# Editing a minibinder against a Microbacteriaceae FAD:protein FMN transferase

Target sequence: MREAYAEALAWRTATDGAFTPHRPDGVVDLSGTIKAQAIRAAGRLLDSAGCTDWLLAVGGDVLGRGGAGGGPWSVGIVDPADRTGLLCAVPLSAELRAVATSGTAERGEHVWRRPTERCAATFRQVSVVAPDILTADVLATAILAGGRLSLDSALERYDIDVLACTTEGELVVSDRLRGIVSAV

Starting binder, 69 residues: MPPIAKASENSVRLIVAGKNVEGIKPEVEDGLLYIYVETKDGNLIKLPFPSLDDLEEDDKIELKVVEKE

Co-folded model of the target and the binder:
Amino acid sequence: MREAYAEALAWRTATDGAFTPHRPDGVVDLSGTIKAQAIRAAGRLLDSAGCTDWLLAVGGDVLGRGGAGGGPWSVGIVDPADRTGLLCAVPLSAELRAVATSGTAERGEHVWRRPTERCAATFRQVSVVAPDILTADVLATAILAGGRLSLDSALERYDIDVLACTTEGELVVSDRLRGIVSAV
Amino acid sequence: MPPIAKASENSVRLIVAGKNVEGIKPEVEDGLLYIYVETKDGNLIKLPFPSLDDLEEDDKIELKVVEKE
Repeated sequence: MREAYAEALAWRTATDGAFTPHRPDGVVDLSGTIKAQAIRAAGRLLDSAGCTDWLLAVGGDVLGRGGAGGGPWSVGIVDPADRTGLLCAVPLSAELRAVATSGTAERGEHVWRRPTERCAATFRQVSVVAPDILTADVLATAILAGGRLSLDSALERYDIDVLACTTEGELVVSDRLRGIVSAV
Repeated sequence: MPPIAKASENSVRLIVAGKNVEGIKPEVEDGLLYIYVETKDGNLIKLPFPSLDDLEEDDKIELKVVEKE
């Protein structure tokens, strides 16, 4: 519990408050990070046992290592306008092993308002590809809450890829991910 | 054909590839879901899944052991 809270506080600082473990009433709420931390712990147990190829998905959060069928694992990002379809499929790599997806309906309770940016929501869904699942989850939440400014800051500061869907249905795609999306 | 994992709500999916895994077994203990991975040399790995309390009756759980190739 103390280590989980300390990690969440570090991420509040790193995201300039766009992500926070505190509810508006000041109560600590770790629900936004506990799932990602559990997925990370499960992955570490699999690695320690000598499993070199595995994929673990819990809801919209995916962590993987290696692959099967002659290639790396791929993660399909669901189309928020048609949840039977995919916007794209993203291959995992040794460097970018995690994908987390955040949307207003899916993560509303741990996405707290910033006074100026949340009055007019920019994104309805944000998917982040990152080296680890906690980074992916926190940044997806932070970008959803903080809009375009948080997106630009995250892309500058972290080795990640982002696919975001605006409330008007437009796609915002980071440069490295554009090649994958266009190839589909 | 490469496997594709779908990022979707209300599902749990674990796929492990390789010759060293015998099986994957779900267990429910005190209303919580635990997933056990059994290796062929007899080790048993217990995995925690803390968000599984949110699963509905018709949510999908997929636990698979596949060949690496």

The site on this FAD:protein FMN transferase comprised a sheet and a neighboring helix. Binder strands 1 and 2 made backbone hydrogen bonds with the target around S74–G76 and D53–G60, while binder strand 5 lay against the target helix from A38 to A49. Near the binder's C-terminus, K68 formed a salt bridge with target D53.

All structures and outcomes here came from prediction, and none from experiment. Edits refer to binder residues, and each trial was built on and compared with the best design so far, the current lead.

## The paired strands and the helix face

Trial 1, K6->R/I15->V/K46->F, left the score about level. Binder R6 still packed against target L86 and added a hydrogen bond to the target T84 backbone, while the smaller V15 kept its contacts with target L55 and W73. Binder F46 only grazed the helix, and binder S8 lost its backbone bond to target G59. The starting design remained the lead.

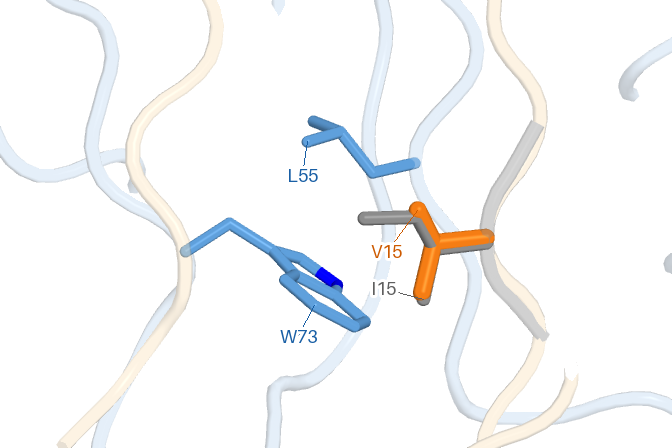
I15->V beside target L55 and W73, with the old side chain gray, the new one orange and target residues blue. Each close-up shows one of several predicted models, with close polar atoms joined by dashes; only those that persist from model to model count as bonds in the text.

Trial 2, L47->I, was favored by the calculation. The strand 5 leucine had touched target A42, L45 and L46, whereas isoleucine touched only A42 and L46. Since contact did not grow, the gain may have come from a better fit or from the preference of β-branched residues for strands. This became the current lead.

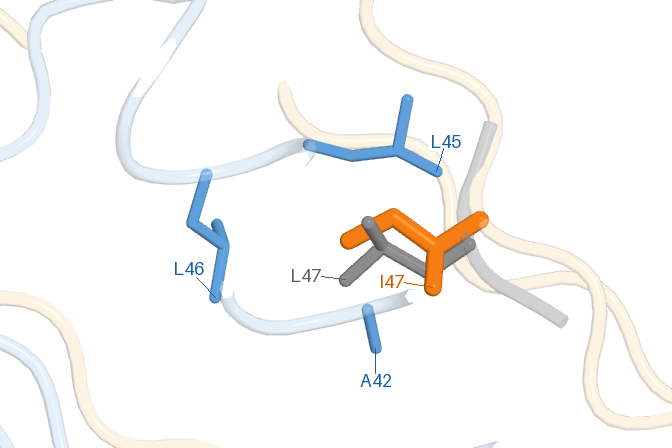
L47->I with target A42, L45 and L46.

Trial 3, I15->V/I47->L/K64->L, came out behind in the prediction. Binder V15 kept its backbone bond to target L55 but stopped packing against that residue, and binder position 64 stayed off the interface. Binder P3 shifted from target A68, W73 and S74 toward V75 and G76. Undoing the previous gain at position 47 plausibly contributed.

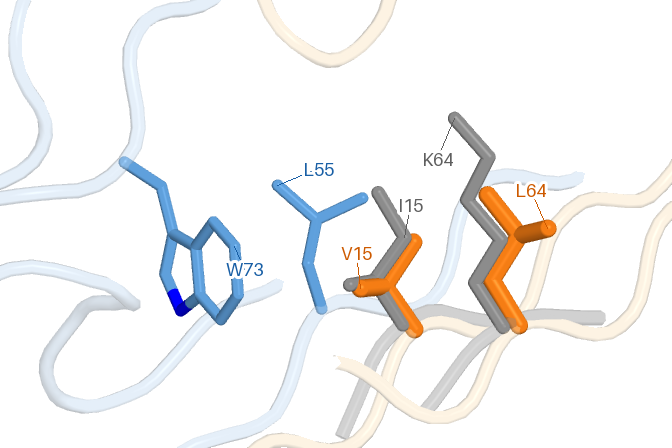
I15->V and K64->L, with target L55 and W73.

Trial 4, V16->I, made no appreciable difference to the score. Both side chains packed against target C51 from strand 2, suggesting room for an extra methylene but little reward for it. The lead was unchanged.

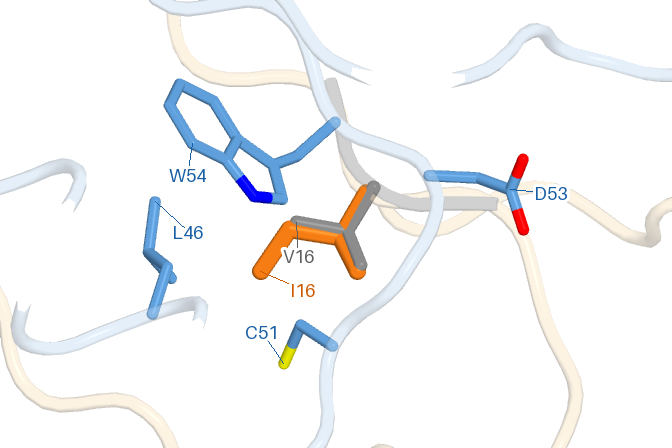
V16->I among target L46, C51, D53 and W54.

## The termini, the first loop and strand 6

With trial 5, P3->L/K68->E/E69->G, the modelled interface deteriorated. Binder L3 retained target W73 and S74 but lost A68. Binder E68 gave up the salt bridge to target D53 and the hydrogen bonds to target G67 and G69, while the terminal glycine made no lasting contact. Placing an acid near an aspartate was a likely cost, though it was not tested alone.

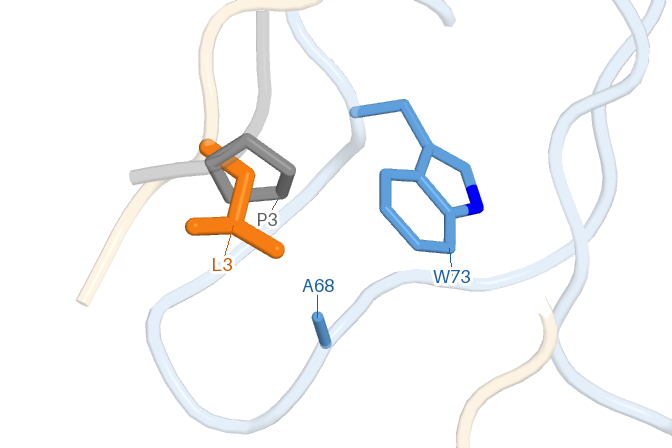
P3->L near target A68 and W73.

Trial 6, A7->V/E9->R/I47->L, was inferior by the score. In the binder's first loop, V7 packed on target G60 as alanine had, and R9 gained a salt bridge and a hydrogen bond with target E106. Binder A17, however, lost target W73. The new charge pair was not enough in a design that again restored leucine at position 47.

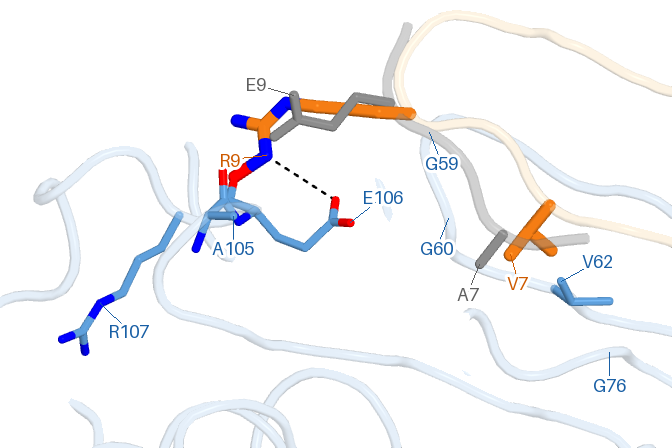
A7->V and E9->R, with target G59, G60 and E106.

Trial 7, E62->K, was disfavored by the calculation. Neither side chain on binder strand 6 held a contact with the target. Elsewhere, binder I15 lost its packing on target L55 and binder K68 its bond to target G69, while binder V12 gained target V58. The contacts did not reveal how this distant charge reversal acted.

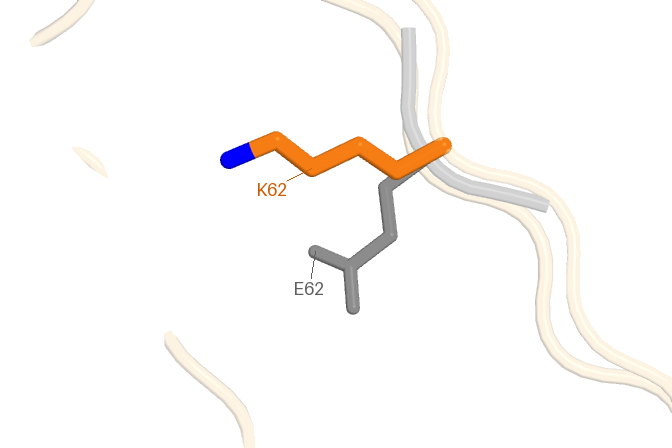
E62->K, with no target residue close enough to draw.

Trial 8, S8->D/S11->A/K68->T, fell far behind in the prediction, and the binder could no longer be placed reliably. In the lead, both binder serines had made backbone bonds to target G59. Those bonds needed no hydroxyl, but the new side chains may have reshaped the loop just as the salt bridge to target D53 was removed.

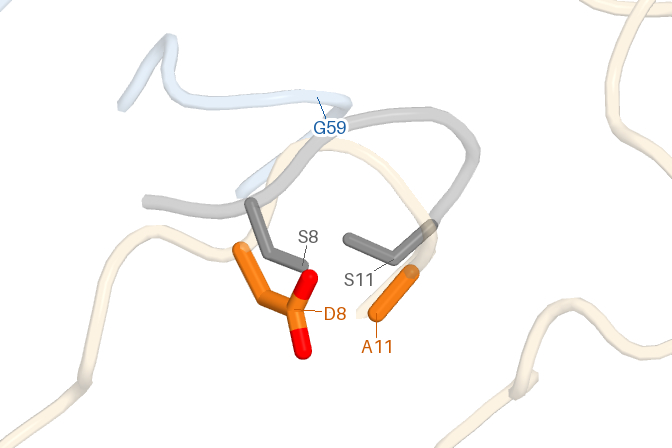
S8->D and S11->A beside target G59.

After trial 9, K6->T/E9->K/K68->A, the modelled interface deteriorated. The shorter binder T6 reached target L86 but no longer V78, and binder K9 found no steady partner. Binder A68 lost all of the lysine's contacts, including target D53. Either shortened side chain could have contributed.

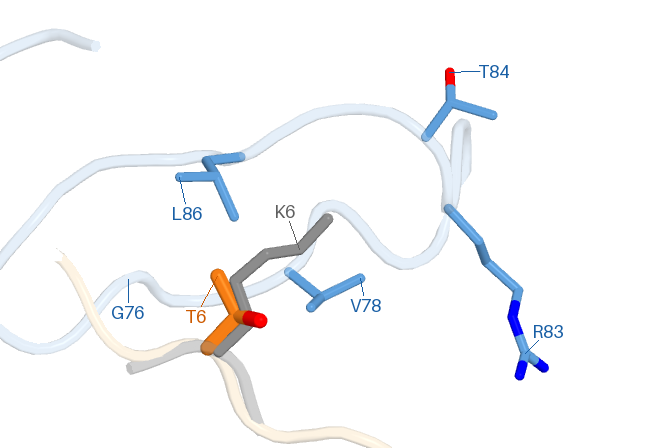
K6->T near target V78, T84 and L86.

## Strand 2 and the loops near it

Trial 10, S8->D/N10->T/A17->L, was strongly disfavored, leaving the binder's position uncertain. Binder N10 had been free of the target, but binder A17 had bonded to the target D53 backbone and packed on W73, where leucine may have been too bulky. Aspartate at position 8, shared with trial 8, was another suspect.

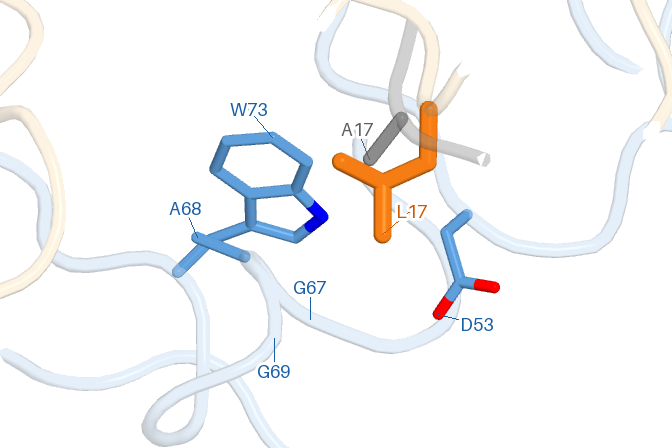
A17->L among target D53, A68 and W73.

Trial 11, L14->Q/L52->Q/K68->Y, was far inferior by the score and gave no dependable binding arrangement. Binder L14 and L52 had packed on target L56 and V58, respectively. Polar glutamines probably suited that hydrophobic patch poorly, and tyrosine could not supply a positive charge for target D53.

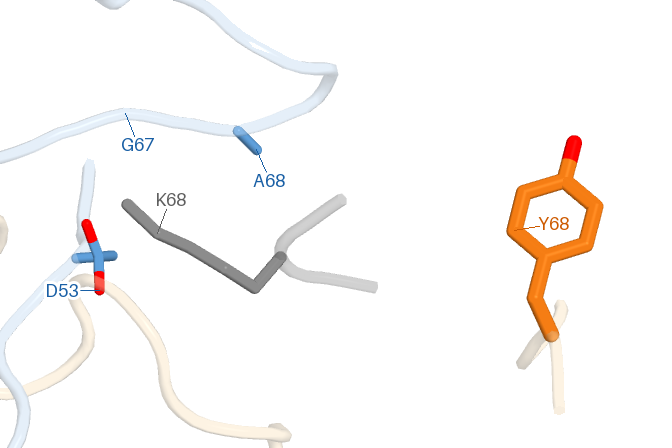
K68->Y, laid onto the earlier design's pose, near target D53, G67 and A68.

Trial 12, P3->R/S8->E/R13->Y, finished roughly even in the prediction and was not kept. Binder R3 held target W73 and S74, and binder Y13 preserved the backbone bond to target A57. Binder E8 lost the bond to target G59 with no evident net penalty, so negative charge at position 8 seemed insufficient to explain trials 8 and 10.

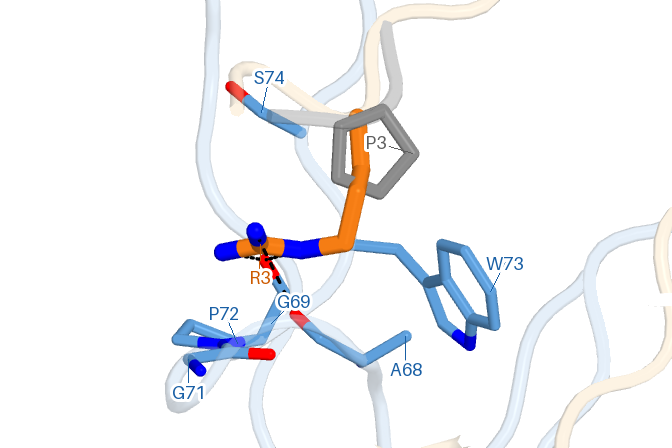
P3->R with target A68, W73 and S74.

## Strand 5 and the sheet surface

With trial 13, P48->T/F49->L/E62->K, the modelled interface improved. Binder F49 had packed on target A42 and L56, whereas leucine reached A38, I39 and V58, and neighboring binder P50 gained target K35. Binder T48 only brushed the helix, though removing proline may have relaxed the strand. Because E62->K had been disfavored alone, the strand 5 pair was the likelier source of the gain. All three edits entered the current lead.

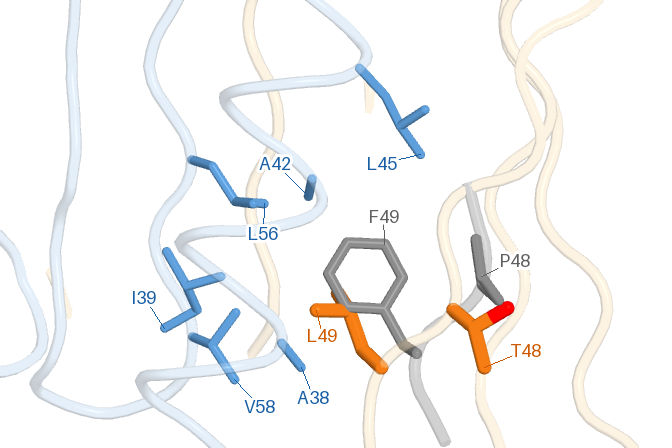
F49->L and P48->T, with target A38, I39, A42, L56 and V58.

Trial 14, I4->F/I15->F/K46->F, was neither favored nor disfavored. Binder F4 extended its packing from target S74 to G76 and L86, F15 matched isoleucine's contacts, and F46 again stayed peripheral. Binder A5 and A7 lost packing on target L55 and G60, perhaps offsetting the added aromatic surface. The lead stood.

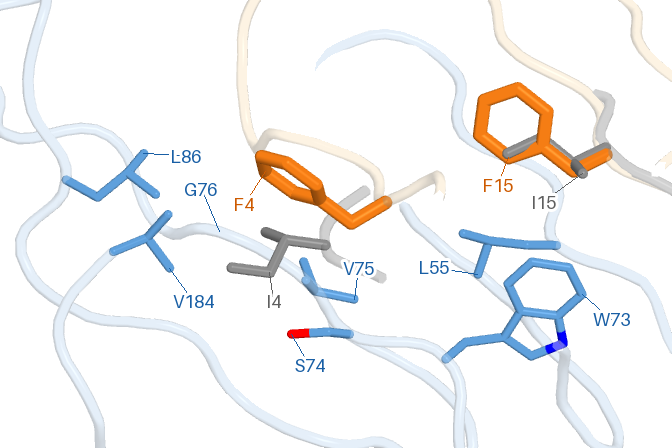
I4->F and I15->F, with target L55, W73, S74, G76 and L86.

Trial 15, R13->I/I15->M/V16->I, came out ahead in the prediction. Binder I13 and M15 kept the backbone bonds to target A57 and L55, with methionine packing on W73 but no longer on L55. Binder I16 stayed on target C51, and binder L49 gained target L56. V16->I had been neutral alone in an earlier lead, so isoleucine's strand preference at 13 or methionine's flexibility at 15 may have mattered more. This became the current lead.

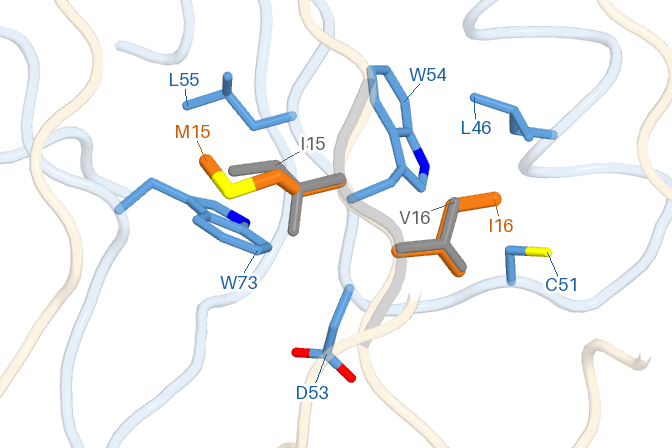
I15->M and V16->I, with target C51, L55 and W73.

## Positions outside the contact surface

Trial 16, K19->D/K60->G/I61->V, left the modelled interface about as good as before. None of these binder positions engaged the target before or after, consistent with the flat result, although binder I45 picked up target L46. The edits were not retained.

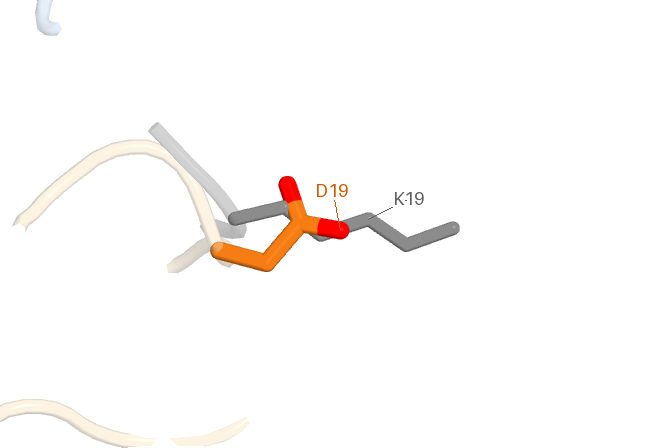
K19->D, with no target residue near enough to show.

## The complex and its interface

The best design overall came from trial 15. It carried R13->I/I15->M/V16->I/L47->I/P48->T/F49->L/E62->K, was far superior to the start by the score, and had a confidently predicted interface.

Final sequence: MPPIAKASENSVILMIAGKNVEGIKPEVEDGLLYIYVETKDGNLIKITLPSLDDLEEDDKIKLKVVEKE

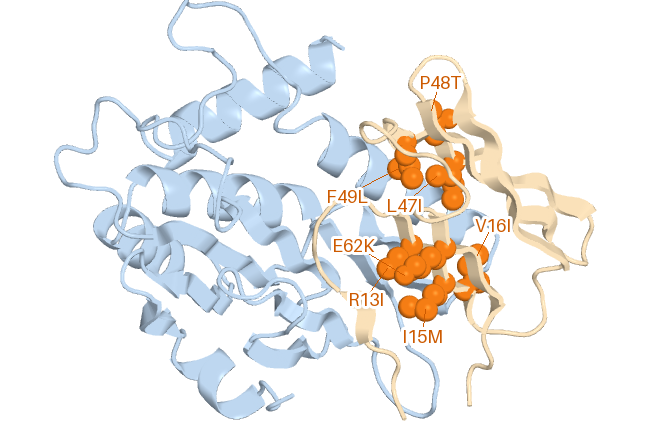
The final complex, with the target pale blue, the binder pale orange and the side chains that differ from the start as orange spheres.

The predictions favored a binder that preserved backbone pairing, with positions 3, 5 and 7 along target S74–G76 and positions 11, 13, 15 and 17 along target D53–G59. Binder position 15 accepted varied hydrophobic side chains against target W73, and position 16 took valine or isoleucine against target C51.

Across the target's helix and sheet, the calculation favored aliphatic packing. Isoleucine outperformed leucine at binder 47, facing target A42 and L46, with binder I45 alongside on target L45 and A49. The best design also placed leucines at binder 14, 49 and 52 over target L56 and V58.

Lysine at binder 68, opposite target D53, appeared worth keeping, since every design that replaced it fell behind, though always with other edits present. Similarly tentative evidence argued against aspartate at binder 8, a bulky residue at 17, and polar residues at 14 and 52. Extra aromatic bulk and a salt bridge to target E106 brought no predicted net benefit in the combinations tried.